Q: Which surface of the target, an archaeal Lrp/AsnC family transcriptional regulator, does this 68-residue minibinder cover?

Target: MAKLSKAKRGKKRWIGLMIDQKPISRSILEEKIDETMQGIDWKLYDLVGSDLHTVAILKTSLGDSQEAKDRINSIEGISTLTTSGKIRLVRERLSINK

Starting binder: DELLEEVFYQILDLMQALRNLKKAIIAFAKDPGSERKKEAVFIHAMMFGFDKEELSETIDEYIKEVSQ

The predicted pose of the binder on its target:
């Protein structure tokens, strides 16, 4: 479990997700995430579907990042791909053009 | 030391990504005809900077071997 300092409470992490399903609505995906993410402050950013997969970006605090990843990876059909403190790097790794 | 903590977090992130890549590979090996699972391996592997063409060649060799 990561140690939090006062300086790290404001830091954020963007987590790239892969959903192994047909394109899913934002509201349905958020509901699935919310069911497992009680007590964690999160927000869903990009949601990009293709014929085979859906990718998305989840924002959390630095302090919640590892717990959030553990919970997300417990959802069937959803996995984390990459994490960064910079959303631009996550978008680049996921090939999201913004 | 903030630099050491940042490196530690990056290592933890890579370890999780590697675990998920392994899961994707295992799932594909159990169902090598699945285009969805094949693409999942590519997507997870690209997070580690694998060359797409080189990886594709390795996968094609695997499929050829298991179909013998």
């Amino acid at each position: 479990m990561a140690k939090l300092s006062k300086a790290k409470r404001g830091k954020k992490r963007w987590i790239g997700l892969m959903i192994d399903q047909k394109p899913i609505s934002r509201s349905i995906l958020e509901e699935k995430i919310d069911e497992t993410m009680q007590g964690i402050d999160w927000k869903l950013y990009d949601l990009v579907g293709s014929d085979l997969h859906t990718v998305a970006i989840l924002k959390t605090s630095l302090g919640d990042s590892q717990e959030a990843k553990d919970r997300i990876n417990s959802i069937e059909g959803i996995s984390t791909l990459t994490t960064s403190g910079k959303i631009r790097l996550v978008r680049e790794r996921l090939s999201i053009n913004k | 030391d903030e630099l050491l903590e940042e490196v530690f977090y990056q290592i933890l992130d890579l370890m999780q990504a590697l675990r998920n890549l392994k899961k994707a590979i295992i799932a594909f090996a159990k169902d090598p005809g699945s285009e969805r699972k094949k693409e999942a391996v590519f997507i997870h592997a690209m997070m580690f900077g694998f060359d797409k063409e080189e990886l594709s060649e390795t996968i094609d060799e695997y499929i050829k071997e298991v179909s013998q």

A: The site is a patch of strands bordered by helices and loops, although the two-helix binder starts with no reliable placement on it. All structures and outcomes here come from computation, with no experiment behind them. Each mutant is compared with the template, the best design up to that point.

Q: What do E to K at position 5 and L to R at position 12 do to the binder?

A: The mutant scores about level with the template, which stays. Both substitutions make the first helix more positive, but neither design settles on the target.

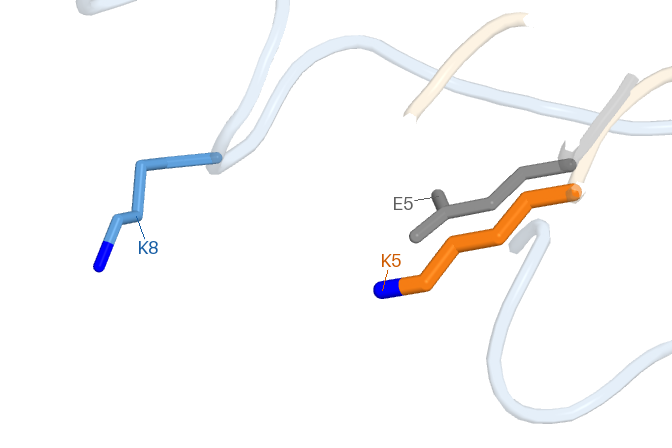
E to K at position 5 is shown with target K8, with the old side chain gray, the new one orange and target residues blue. In every panel, a dashed line is a polar contact in that particular model; only those that persist from model to model count as bonds in the text.

Q: What about D to V at position 13 with E to N at position 39?

A: That pair comes out behind in the prediction and is dropped. Each helix loses a negative charge, and without a dependable pose no contact explains the decline.

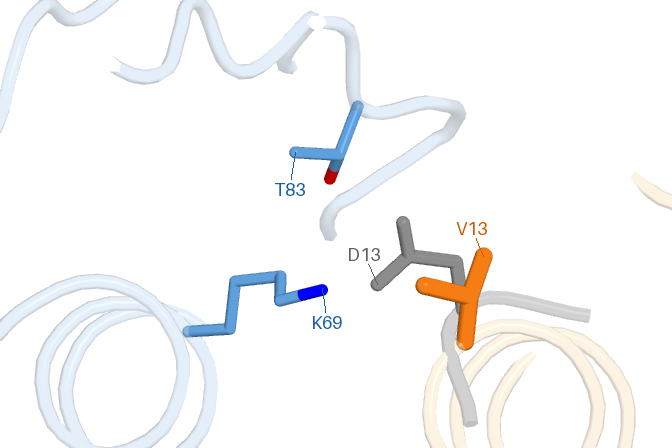
D to V at position 13 is shown with target K69 and T83.

Q: And Q to D at position 16 with D to E at position 60?

A: The prediction hardly moves, so the template stays. The first helix gains an acid and an acid on the second grows by one carbon, leaving the placement uncertain.

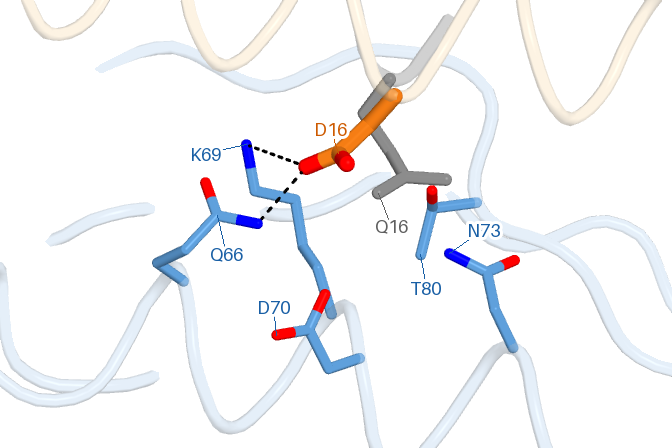
Q to D at position 16 is shown with target Q66, K69, D70, N73 and T80.

Q: How do E to W at position 2 and M to T at position 47 fare?

A: They score below the template. A bulky ring arrives near the binder's start, and a flexible, nonpolar side chain on the second helix becomes short and polar. Threonine generally suits helices less well, but there is no trustworthy interface to interpret.

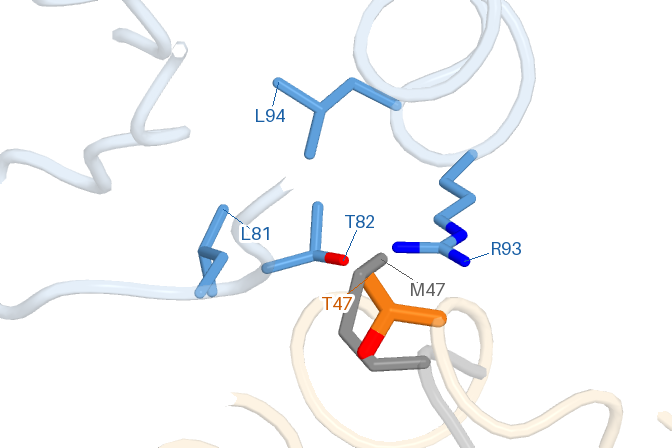
M to T at position 47 is shown with target L81, T82, R93 and L94.

Q: What about H to L at position 44 and M to E at position 47?

A: This mutant is predicted to bind more weakly, still with no settled pose. Both polar replacements for binder M47 accompany a decline, suggesting that its nonpolar character matters, though neither occurs alone.

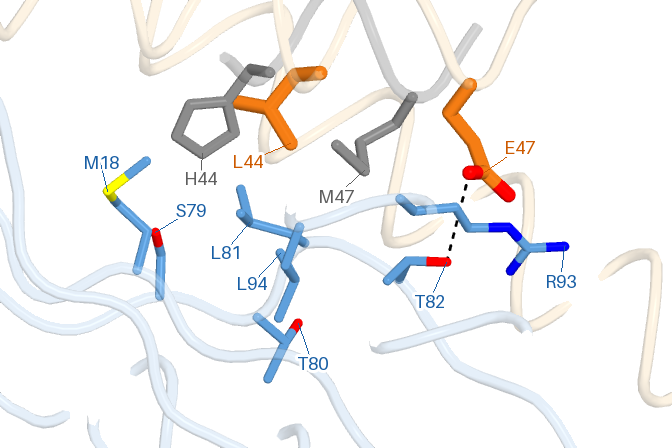
M to E at position 47 and H to L at position 44 are shown with target residues including S79, L81 and R93.

Q: And N to S at position 20 with I to T at position 43?

A: The mutant comes out behind, so the starting design remains the template. The first helix loses some polar reach and the second some nonpolar surface, but the placement is too uncertain to say which matters.

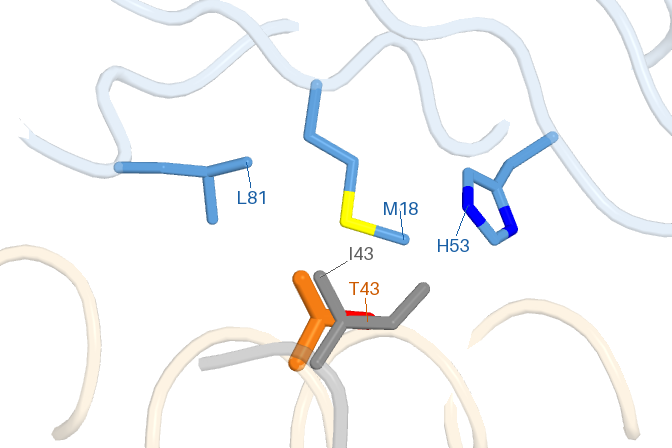
I to T at position 43 is shown with target M18, H53 and L81.

Q: What happens with E to R at position 2 and F to L at position 42?

A: This mutant scores far above the template and replaces it. The binder now has a defined pose, yet neither R2 on its first helix nor L42 on its second keeps a contact with the target. The reversed charge or the smaller nonpolar side chain may act through the binder's own structure, but contacts do not explain the gain.

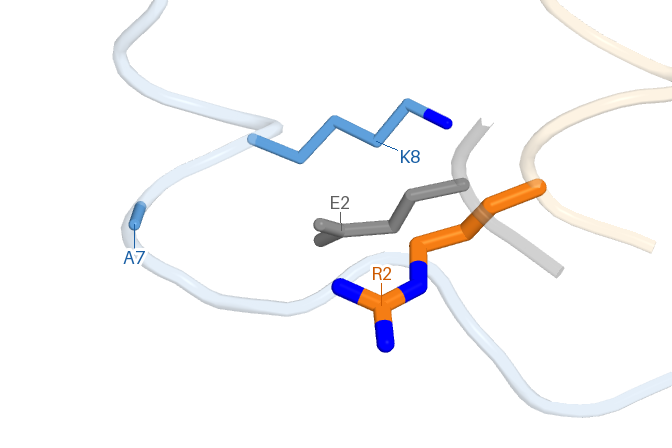
E to R at position 2 is shown with target A7 and K8.

Q: On that template, what do Q to F at position 16 and I to H at position 43 do?

A: The mutant is predicted to bind far more weakly, and the defined pose is lost. Binder Q16 only grazes target Q66, D70, N73 and T80, whereas binder I43 nestles against target M18, H53 and L81. A polar histidine plausibly fits that largely nonpolar patch poorly, in keeping with the earlier threonine, though the bulky F16 could also contribute.

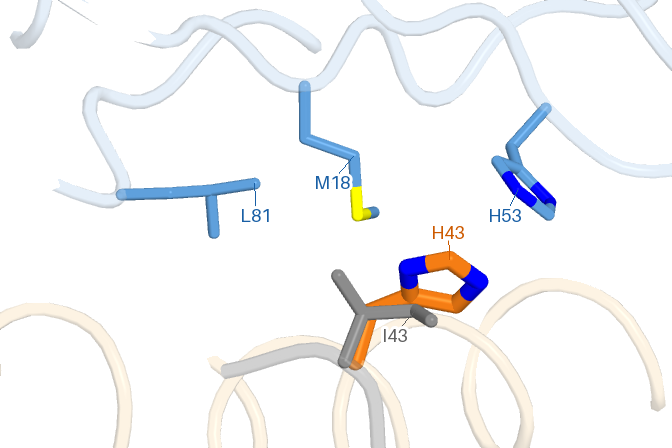
I to H at position 43 is shown with target M18, H53 and L81.

Q: How about D to F at position 1 with N to S at position 20?

A: It scores below the template. Position 1, at the binder's tip, has no lasting target contact either way. Binder N20 hydrogen bonds to target N73 and to both the side chain and backbone of target T80. Serine keeps the T80 bonds but loses N73, a likely cost of its shorter reach, even as binder Q16 gains packing against target K69.

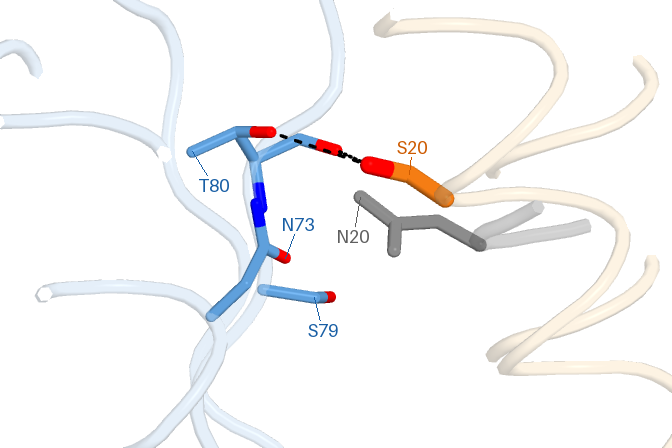
N to S at position 20 is shown with target N73, S79 and T80.

Q: And L to M at position 3 with D to N at position 31?

A: These come out ahead in the prediction, and both are carried forward. Neither position, on the first helix and in the connecting loop respectively, holds the target before or after. Elsewhere, binder R36 gains a hydrogen bond to the backbone of target Q21, and binder K37 a salt bridge with target D20, so the benefit may be indirect.

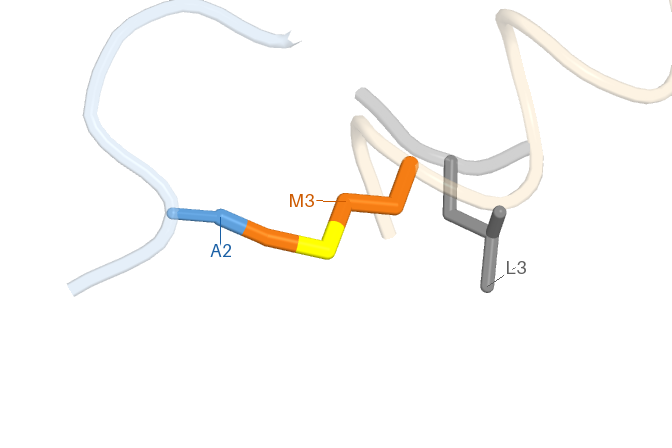
L to M at position 3 is shown with target A2.

Q: What do G to V at position 49 and F to Y at position 50 do?

A: The mutant is predicted to bind far more tightly and becomes the template. On the second helix, Y50 lies against target R93, where F50 had no stable contact. Like the glycine before it, V49 does not engage the target, but it may stiffen the helix, so the credit cannot be divided.

The first helix also gains: binder E5 forms a salt bridge with target K8, while binder D13 forms one with target R13 and hydrogen bonds to target Q66. Binder R36 gives up its contacts with target Q21 and K22.

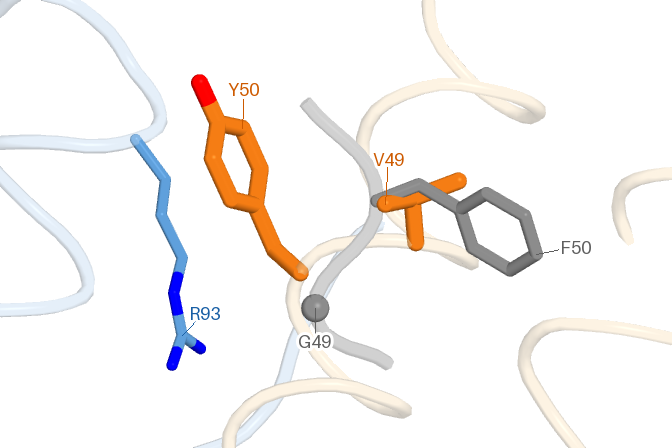
F to Y at position 50 and G to V at position 49 are shown with target R93, with the old binder laid onto the new pose.

Q: What about H to Q at position 44 and E to D at position 54?

A: The result is roughly a tie, and the template stays. Binder Q44 keeps histidine's hydrogen bond to target S79 and trades packing on target L81 for a bond to the backbone of target T80. Binder D54 retains the salt bridge with target R93 but loses target S84 and L89. Binder D51 swaps its own R93 bridge for a bond to the backbone of target T83. These gains and losses may cancel.

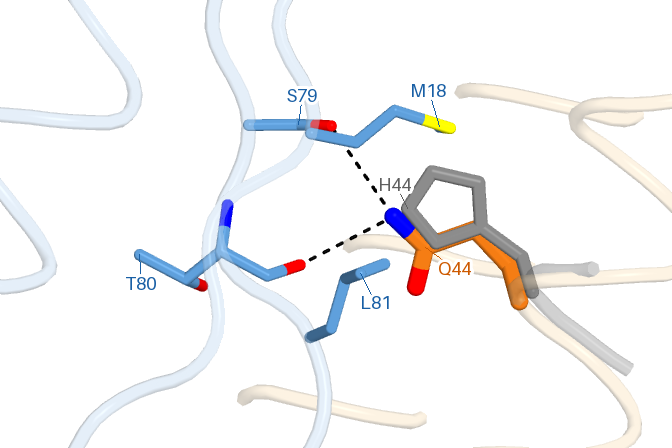
H to Q at position 44 is shown with target M18, S79, T80 and L81.

Q: And R to Q at position 2 with D to Y at position 51?

A: That mutant falls far behind in the prediction and can no longer be placed reliably. Binder R2 has no regular partner on the target, but binder D51 packs against and hydrogen bonds to target T82 and pairs with target R93. Replacing that small acid with a large neutral ring is the likelier cause, though it is not isolated.

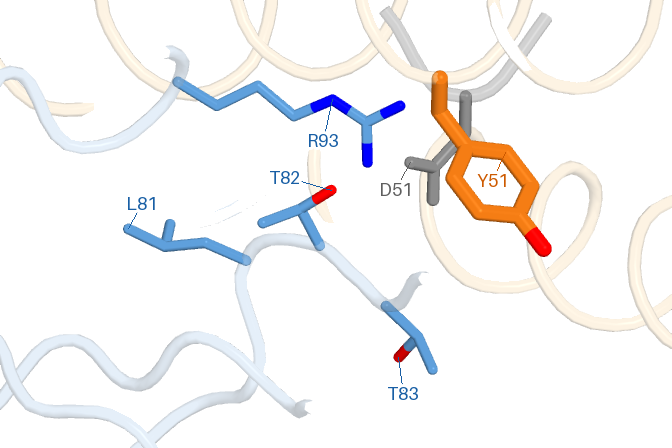
D to Y at position 51 is shown with target L81, T82, T83 and R93.

Q: How do E to F at position 39 and D to L at position 51 fare?

A: They score far below the template. Binder F39 rests on target L52 and H53 as the glutamate does, while binder L51 merely brushes target L81 and T82, without aspartate's hydrogen bond or salt bridge. Binder E6 and D13 also lose their bridges to target R13, and binder Y9 leaves target L62. Together with the tyrosine mutant, this suggests that position 51 favors a small acid.

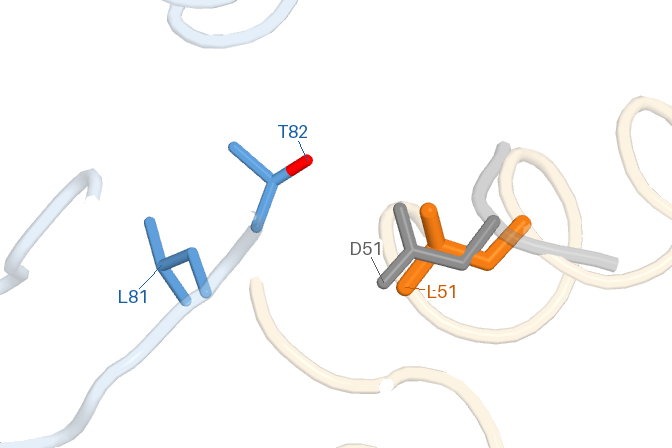
D to L at position 51 is shown with target L81 and T82, with the old binder laid onto the new pose.

Q: What about E to P at position 5 with E to N at position 39?

A: Weaker binding is predicted. Proline gives up binder E5's packing and salt bridge with target K8, and may disturb the first helix. Binder N39 stays against target L52 but hydrogen bonds to target H53 instead of packing on it. Either substitution could be responsible.

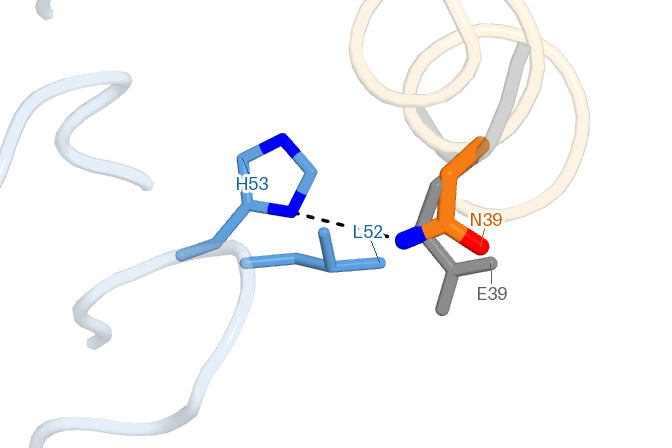
E to N at position 39 is shown with target L52 and H53.

Q: And E to L at position 5 with Y to D at position 9?

A: This pair comes out behind the template. Binder L5 loses the hold on target K8, and binder D9 exchanges tyrosine's packing on target L62 for a hydrogen bond to target Q66. The bridge from binder D13 to target R13 also goes. New packing of binder H44 on target M18 apparently does not compensate.

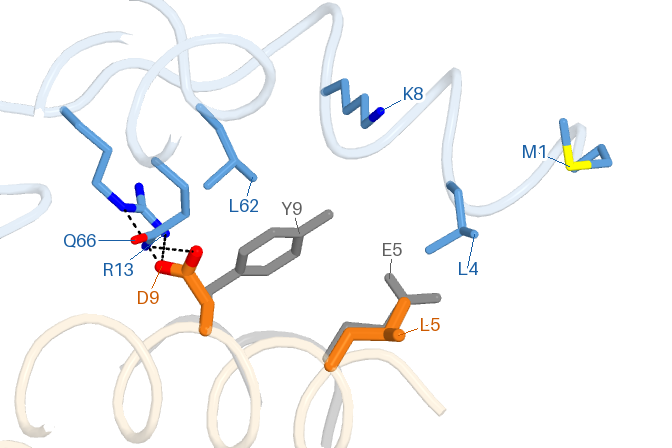
Y to D at position 9 and E to L at position 5 are shown with target residues including K8, R13, L62 and Q66.

Q: What happens with E to W at position 6 and H to V at position 44?

A: The mutant scores far below the template and has no dependable pose. Tryptophan cannot reproduce binder E6's salt bridge with target R13, and valine's side chain cannot replace binder H44's hydrogen bond to target S79. Glutamine is tolerated at position 44, whereas leucine and valine both accompany declines, so hydrogen bonding may matter there, although each comes with a second substitution.

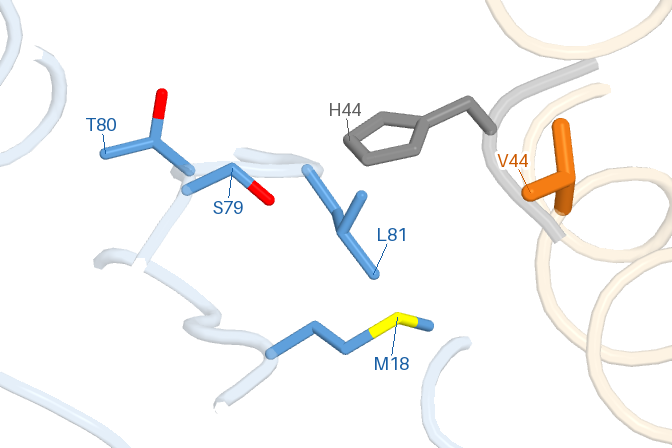
H to V at position 44 is shown with target M18, S79, T80 and L81.

Q: Which design is best overall?

A: The current template, which scores far above the start and has a confidently predicted interface. It carries E to R at position 2, L to M at position 3, D to N at position 31, F to L at position 42, G to V at position 49 and F to Y at position 50.

Final binder: DRMLEEVFYQILDLMQALRNLKKAIIAFAKNPGSERKKEAVLIHAMMFVYDKEELSETIDEYIKEVSQ

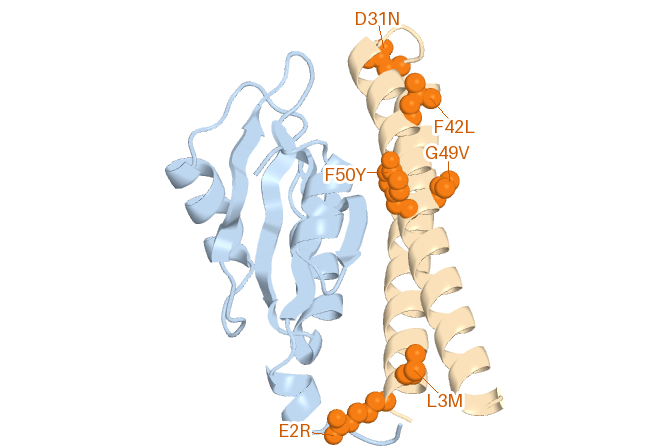
The final complex is shown with the target pale blue, the binder pale orange and the side chains that differ from the start as orange spheres.

Q: What does this target want from a binder?

A: On the first helix, the predictions favor acids at positions 5, 6 and 13, facing the target's basic K8, R13 and K69. They also favor tyrosine at 9 against target L62, and an amide at 20 that reaches target N73 and T80.

On the second helix, they favor nonpolar I43 and M47 around target L81, beside a hydrogen-bonding side chain at 44 for target S79. Binder Y50 and the acids at 51 and 54 surround target R93, while basic residues at 36 and 37 pair with target D20. Of the retained substitutions, only Y50 steadily touches the target, so positions outside the interface deserve attention too.

Because the substitutions come in pairs, these preferences are inferences. The predictions argue against polar residues at 43 and 47, nonpolar ones at 44, a shorter side chain at 20, and replacing the interface acids with nonpolar or aromatic residues, especially at 51.